The target was the chromosome partition protein Smc, from a termite gut metagenome.

Target sequence: MRRSENNIELINKRKTKLLTDLKKVRDRLGELNHDLRKPGSFSAREYEKLLDEYNALQIKSRNIEDSLYDEFRMYGRQIENQLKAIT

Starting minibinder: DIKELLEELFSIIEKIGDKELKEAAEEVRKDPNIVIALVKLLEAVHRKYRKRYPDDPLLREASDIIYEIMDKLMQ

Here is the predicted structure of the unmutated complex.
């Protein structure tokens, strides 16, 4: 029981961190996409830096999303197994 | 409550009007394992969101509601 409680707490803590990180990444991606669409607002070097950050954060957001899918699928499998154990 | 969140999610999917998302949302209505169906819907929402980013607040809201439903289910 104590060991199961610690695992659930760790899973929820990891999920909460992933969701917090994803929100931050998505908020920054919105700012970057807005800035990248402004004609003449930045130097060519500045646009290059913004684009590099945008591409890196797109990869980071996908990695966070994939981790969330894995957490949720494991939970869905656990529910299915619990239902089988009752029937 | 989860039922209210599901109806809000389905309403948002209808506003988006995307055929793939509507089909995935119908699977959520039908599937006895709602968690698995919600993950499939979430994956589809994120694929569309990445293509239309950043100017689609409905896709972002759909994603956020799915997370809220999953939070309540996991408690």
């Amino acid at each position: 029981m104590r060991r199961s409680e610690n695992n659930i707490e760790l899973i929820n803590k990891r999920k909460t961190k992933l969701l917090t990180d994803l929100k931050k990444v998505r908020d920054r991606l919105g700012e970057l996409n807005h800035d990248l669409r402004k004609p003449g607002s930045f130097s060519a070097r500045e646009y290059e830096k913004l684009l590099d950050e945008y591409n890196a954060l797109q990869i980071k957001s996908r990695n966070i999303e994939d981790s969330l899918y894995d957490e949720f699928r494991m939970y869905g499998r656990q529910i299915e197994n619990q239902l089988k154990a009752i029937t | 409550d989860i039922k209210e969140l599901l109806e809000e999610l389905f309403s948002i999917i209808e506003k988006i009007g995307d055929k793939e998302l509507k089909e995935a949302a119908e699977e959520v209505r039908k599937d006895p394992n709602i968690v698995i169906a919600l993950v499939k819907l979430l994956e589809a929402v994120h694929r569309k969101y990445r293509k239309r980013y950043p100017d689609d607040p409905l896709l972002r809201e759909a994603s956020d509601i799915i997370y809220e439903i999953m939070d309540k289910l996991m408690q």

Every structure and every verdict on binding below came from computation, not measurement.

## Mutant 1: Arg60Lys/Gln75Asn

Binder Arg60, on helix 4, formed a salt bridge with target Asp27 but sat near the like charge of Lys23. The binder's C-terminal Gln75 had no steady partner. Against the starting design, Arg60Lys/Gln75Asn was predicted to give a better binder, and it became the baseline. Lys60 made no lasting contact, while Asn75 hydrogen-bonded to target Asn12. Either the new bond or relief from repulsion may have helped.

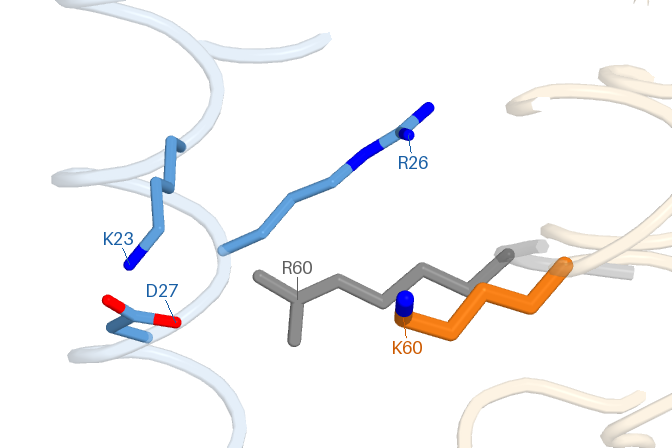
Arg60Lys, with the old side chain in gray, the new one in orange and target Lys23, Arg26 and Asp27 in blue. Dashes in these pictures mark polar contacts in a single prediction; the discussion ignores those that don't recur across predictions.

## Mutant 2: Val35Pro

Val35, on the binder's helix 3, rested against target Tyr75 and Gly76. For Val35Pro, the computed verdict was strongly unfavorable, and the baseline stood. Proline kept both contacts, although binder Val39 lost target Tyr69. Having no amide hydrogen and a constrained backbone, proline probably disturbed how the helix sat.

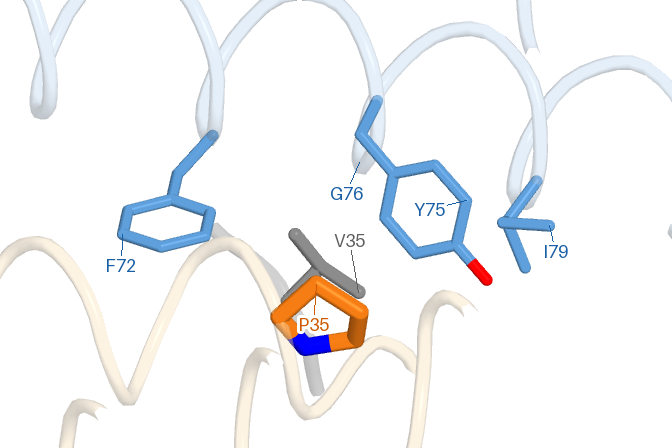
Val35Pro beside target Phe72, Tyr75, Gly76 and Ile79.

## Mutant 3: Val39Ala

One turn along, binder Val39 touched target Tyr69, Phe72 and Arg73. Carrying Val39Ala, the binder formed a stronger predicted interaction than the baseline, and the change was kept. Alanine still met target Tyr69 and Phe72, but other contacts lapsed, including the salt bridge from binder Glu43 to target Arg73. A smaller side chain may have fitted the aromatic surface more easily, though the contacts alone did not explain the gain.

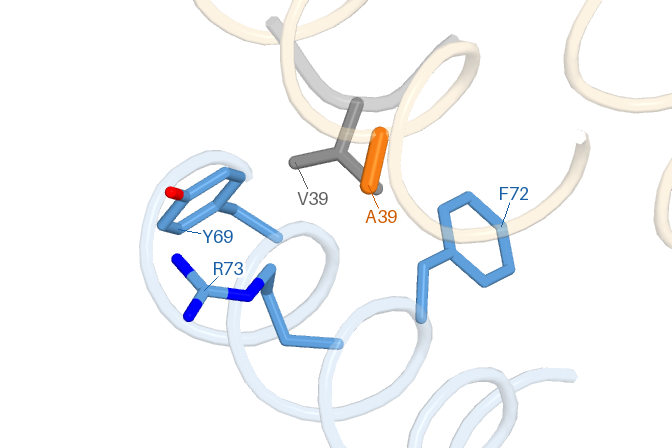
Val39Ala facing target Tyr69, Phe72 and Arg73.

## Mutant 4: Asn33Val/Ile36Val

The binder's loop residue Asn33 hydrogen-bonded to the backbone of target Gly76, and Ile36 on helix 3 leaned on the same glycine. Asn33Val/Ile36Val brought a predicted impairment of binding and was dropped. In a shifted pose, Val33 reached target Leu83 and Val36 met target Ile79 and Glu80, while binder Ala39 left both aromatic rings. The new packing apparently did not repay what was lost, but this mutant could not separate the two changes.

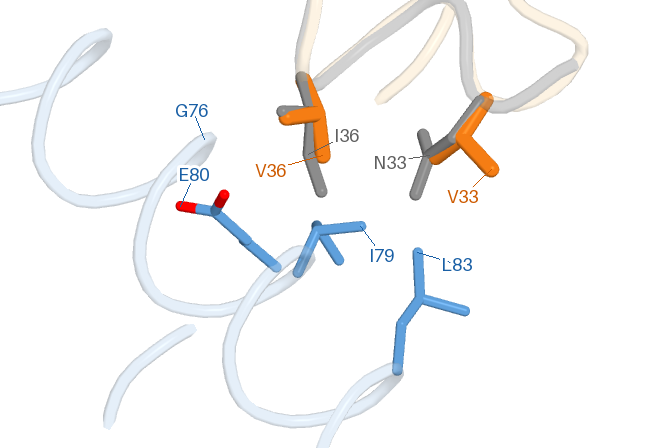
Asn33Val/Ile36Val near target Gly76, Ile79, Glu80 and Leu83, with the old binder overlaid on the new pose.

## Mutant 5: Tyr53Ser

Tyr53, in the loop after the binder's helix 3, lay against target Leu29 and hydrogen-bonded to the backbone of Arg26. Tyr53Ser was predicted to be highly unfavorable for binding and was rejected. The mutant could not be placed reliably on the target. Serine retains a hydroxyl, but presumably lacked the reach and packing surface that the ring supplied.

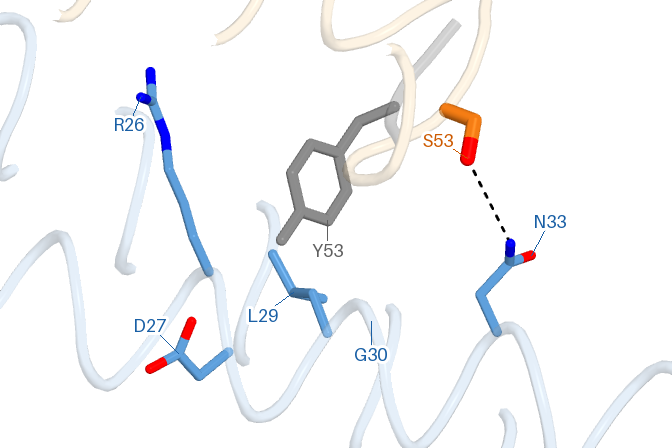
Tyr53Ser with target residues including Arg26, Leu29 and Gly30.

## Mutant 6: Asn75Ser

Binder Asn75 held its hydrogen bond to target Asn12. With Asn75Ser, the binder was expected to bind far less avidly, so asparagine stayed. Serine found no steady partner, probably because it was too short. This suggested that the terminal bond mattered, and that it may have contributed to the gain in mutant 1.

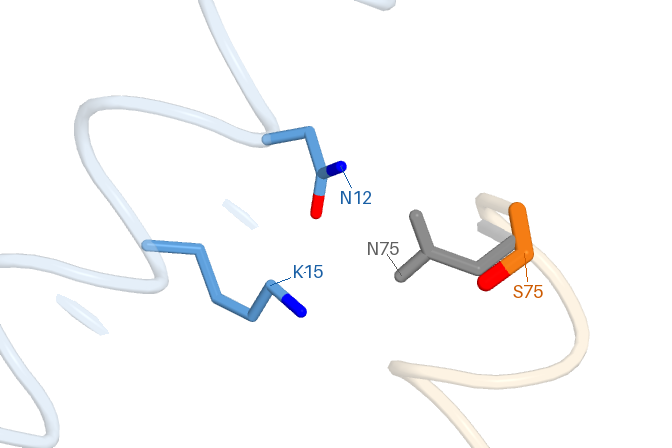
Asn75Ser near target Asn12 and Lys15.

## Mutant 7: Leu73Ala

Leu73, on the binder's helix 4, used its backbone to hydrogen-bond to target Tyr75. Against the baseline, Leu73Ala was predicted to leave a much poorer binder, and it was set aside. Alanine only grazed that tyrosine, binder Ala39 lost target Phe72, and binder Asn75 lost target Asn12. The leucine side chain may have held this end of the helix in position.

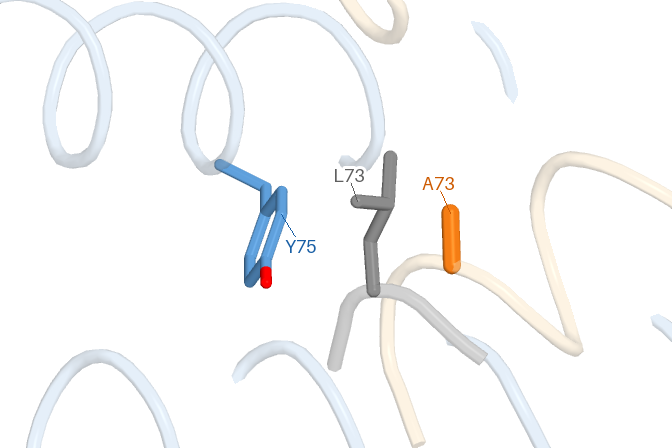
Leu73Ala beside target Tyr75.

## Mutant 8: Ser63Trp

Binder Ser63, on helix 4, only brushed target Arg26. The modelled verdict on Ser63Trp was strongly unfavorable, and the change was not kept. No trustworthy bound arrangement emerged, so there were no new contacts to read. The bulky indole was plausibly more than the space between the two proteins could take.

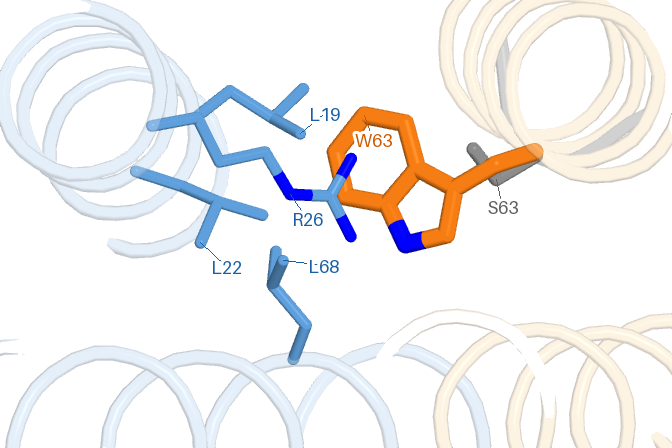
Ser63Trp, laid onto the earlier design's pose, with target Leu19, Leu22, Arg26 and Leu68.

## Mutant 9: Arg50Gln

Arg50, on the binder's helix 3, formed a salt bridge with target Glu65 and lay along target Arg62 despite their like charges. Carrying Arg50Gln, the binder made a far weaker predicted interaction than the baseline, which was retained. Glutamine held no lasting contact. The salt bridge and long packing surface seem to have been worth much more than any relief from repulsion.

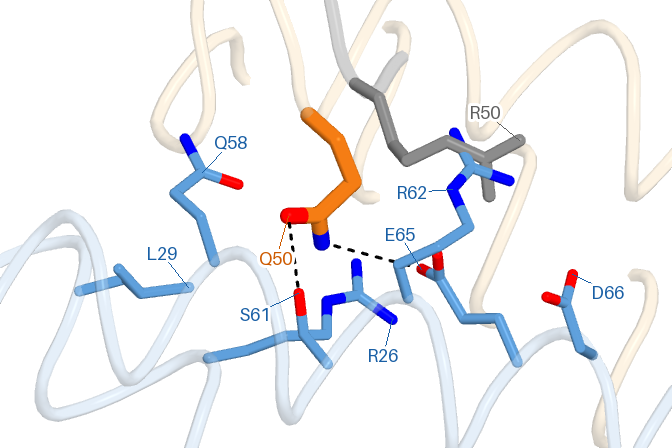
Arg50Gln among target residues including Arg62, Glu65 and Asp66.

## Mutant 10: Tyr67Phe

Binder Tyr67, on helix 4, sat in a hydrophobic patch of target Leu19, Leu22, Leu68 and Phe72. Tyr67Phe removed its hydroxyl. What followed was a predicted enhancement of binding, and this became the baseline. The pose shifted, placing the ring against target Leu68, Tyr69 and Phe72. Binder Asn33 and Ile36 left target Gly76, the former for Leu83 and the latter for Ile79 and Glu80. A wholly nonpolar ring probably suited the patch better, since a hydroxyl is costly to bury without a partner.

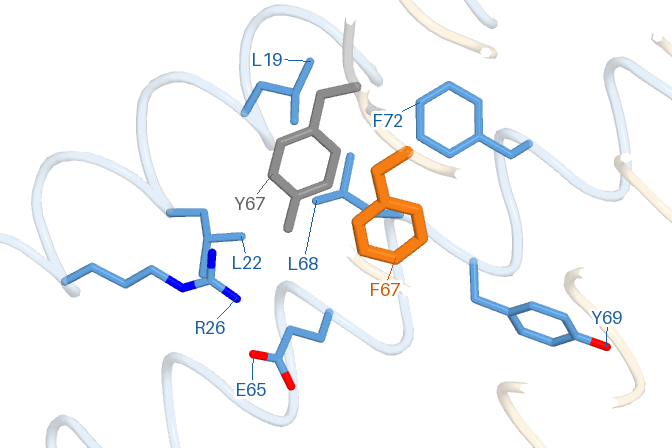
Tyr67Phe with target residues including Leu19, Leu22, Leu68, Tyr69 and Phe72.

## Mutant 11: Ile65Leu

Ile65, on the binder's helix 4, had no regular contact with the target. Ile65Leu was computed to be highly unfavorable for binding and was discarded. The prediction gave no dependable placement for the binder. Interface contacts did not explain this; the different branching may have upset the binder's own packing.

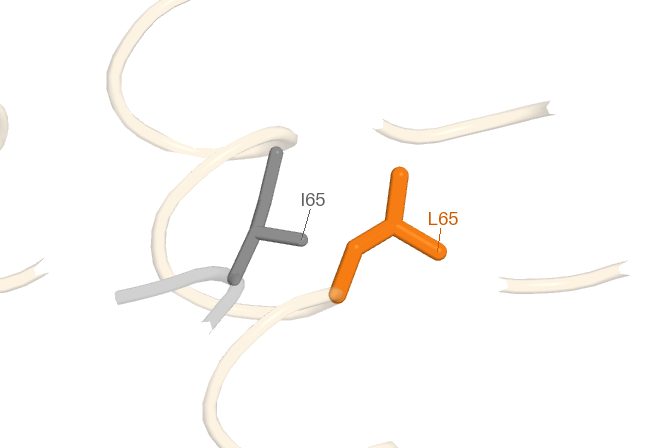
Ile65Leu, with no target residue close enough to be drawn.

## Mutant 12: Asn33Gln/Asn75Glu

Binder Asn33 now touched target Leu83, and binder Asn75 still bonded to target Asn12. With Asn33Gln/Asn75Glu, the binder was expected to hold the target far less tightly, and neither change was kept. Gln33 reached target Ile79 as well as Leu83, but Glu75 had no steady partner. Loss of the terminal hydrogen bond was a likely cause, as with Asn75Ser, although Gln33 could not be cleared.

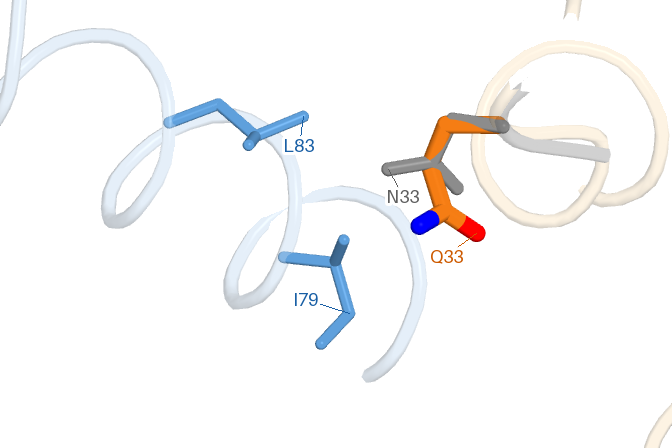
Asn33Gln next to target Ile79 and Leu83.

## Mutant 13: Ala39Ser/Tyr53Ser

In this baseline, binder Ala39 only skimmed target Phe72 and Gly76, while binder Tyr53 lay on target Arg62. Ala39Ser/Tyr53Ser was predicted to make a much poorer binder and was dropped. Ser39 met target Phe72, Ser53 made no stable contact, and the pose moved, returning binder Asn33 and Val35 to target Gly76. Tyr53Ser had already fared badly alone, so the missing ring may have been enough; the effect of Ser39 remained unknown.

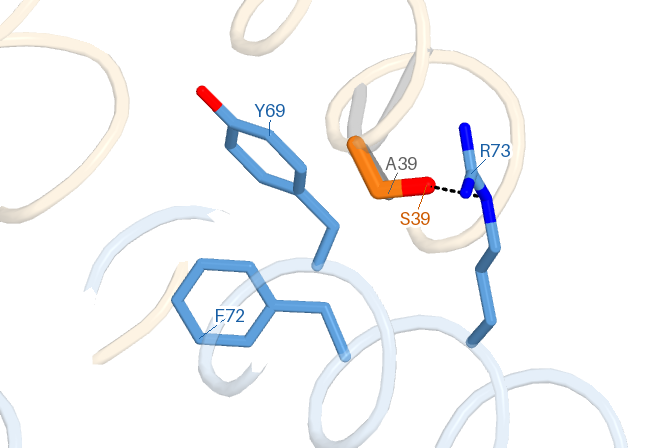
Ala39Ser with target Tyr69, Phe72 and Arg73, the old binder overlaid on the new pose.

## Mutant 14: Tyr49Arg/Lys60Trp

Tyr49, on the binder's helix 3, hydrogen-bonded to target Glu65, and binder Lys60 sat near the like charge of target Arg26. For Tyr49Arg/Lys60Trp, the predicted verdict was strongly unfavorable, and the baseline stood. Arg49 formed a salt bridge with target Glu65 but approached Arg26. Trp60 lay against target Arg26 and Leu29, with a backbone hydrogen bond to the former. The pose shifted and contacts with target Ile79 and Leu83 were lost, which may have outweighed the local gains. Neither change could be blamed alone.

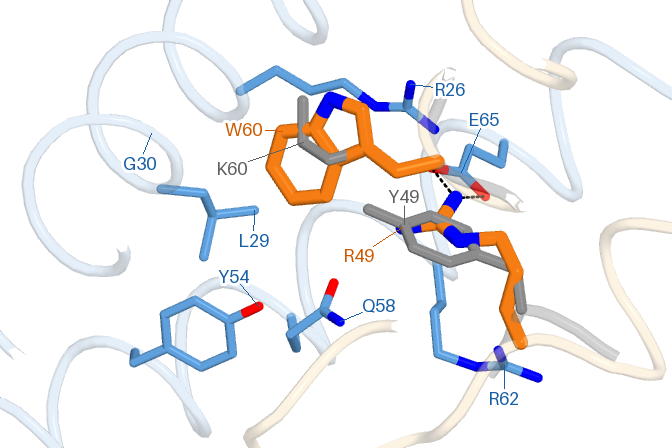
Tyr49Arg/Lys60Trp near target Arg26, Leu29 and Glu65, the old binder overlaid on the new pose.

## Mutant 15: Phe67Met

Binder Phe67 nestled against target Leu68, Tyr69 and Phe72. Carrying Phe67Met, the binder formed a modelled interaction that roughly matched the baseline, so phenylalanine stayed. Methionine touched the same residues, while binder Asp71 gained target Phe72 and binder Tyr49 lost its hydrogen bond. The site appeared to need a sizeable nonpolar group, not necessarily a ring.

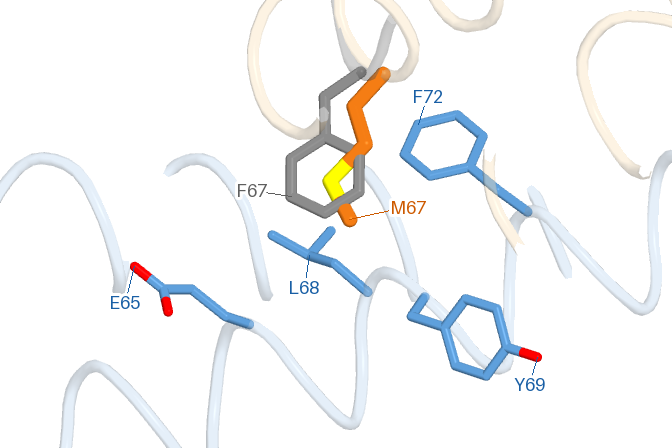
Phe67Met with target Glu65, Leu68, Tyr69 and Phe72.

## Mutant 16: Lys3Pro/Ser63Gln

Neither Lys3, on the binder's helix 1, nor Ser63 had a steady target contact in this baseline. The binder was changed by Lys3Pro/Ser63Gln, and predicted binding improved, so both were carried forward. Pro3 stayed off the interface, and Gln63 just brushed target Glu65. Binder Ala39 gained a backbone hydrogen bond to target Arg73, which binder Glu43 also now touched, while binder Leu42 and Tyr49 lost contacts. A small resettling of helix 3 may have helped, but the contacts did not reveal which change was responsible.

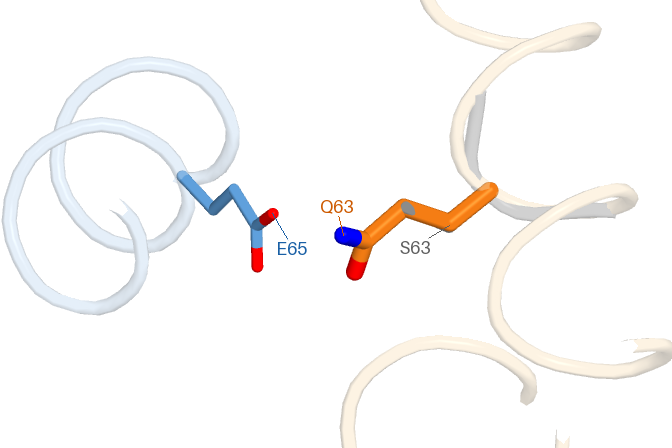
Ser63Gln beside target Glu65.

## Mutant 17: Lys60Thr/Met70Ile

On the binder's helix 4, Lys60 remained near target Arg26, and Met70 rested on target Phe72. Lys60Thr/Met70Ile was predicted to be highly unfavorable for binding and was rejected. Thr60 scarcely reached that arginine, and Ile70 touched target Phe72 and Tyr75. The new contacts with target Arg73 vanished, as did the hydrogen bond from binder Arg50 to the backbone of target Arg62. Both replacements are beta-branched and might have strained the helix, but neither was tested alone.

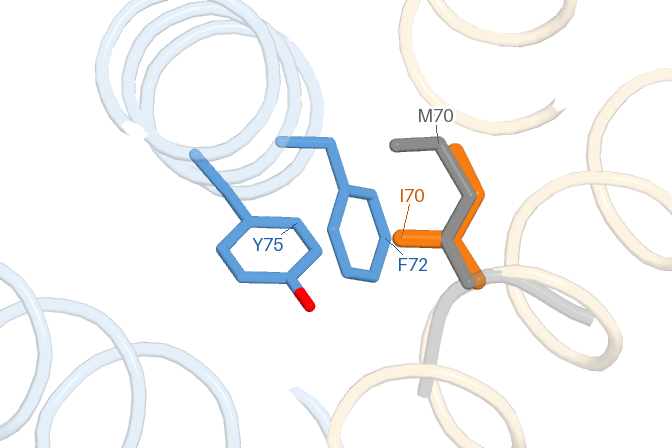
Met70Ile against target Phe72 and Tyr75.

## Mutant 18: Ile36Val

Binder Ile36 lay against target Glu80. With Ile36Val, the binder was expected to bind about as before, and the baseline was kept. Valine touched target Ile79 and Glu80, and binder Lys40 gained a salt bridge to that glutamate, without net benefit. Either aliphatic residue seemed acceptable. This pointed to Asn33Val as the trouble in mutant 4, although the baseline had changed since.

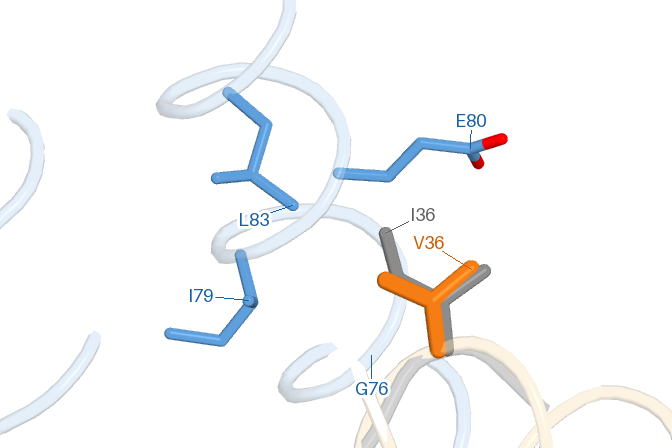
Ile36Val with target Gly76, Ile79, Glu80 and Leu83.

## The final design

The best design was mutant 16, carrying Lys3Pro/Val39Ala/Arg60Lys/Ser63Gln/Tyr67Phe/Gln75Asn. It was predicted to bind far better than the start, and its interface was modelled with confidence.

Final sequence: DIPELLEELFSIIEKIGDKELKEAAEEVRKDPNIVIALAKLLEAVHRKYRKRYPDDPLLKEAQDIIFEIMDKLMN

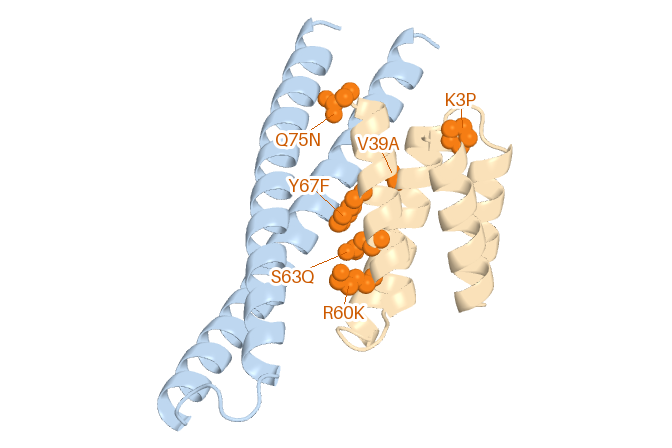
The final complex, with the target in pale blue, the binder in pale orange and the side chains that differ from the start as orange spheres.

## What this target wants

The predictions favored nonpolar packing around target Leu68, Tyr69, Phe72 and Tyr75, supplied by binder Val35, Leu42, Phe67, Met70 and Met74. At binder position 67, phenylalanine did better than tyrosine, and methionine served about as well as phenylalanine. Alanine was preferred to valine at 39, while 36 accepted isoleucine or valine.

Around that center, they favored a long positive side chain at binder position 50, where arginine paired with target Glu65 and Asp66, a tyrosine at 53 against target Arg62, and an asparagine at 75 bonding to target Asn12. Binder His46, Asp64 and Asp71 also paired with target Asp66, Arg26 and Lys15, respectively, but were never varied.

The predictions argued against proline at binder position 35, shorter side chains at 50, 53, 73 or 75, and tryptophan at 63, where glutamine was accommodated. They also favored leaving binder Ile65 alone, although it made no steady target contact. Added contacts were no guarantee of improvement, and those gained at the expense of established ones often came with weaker predicted binding.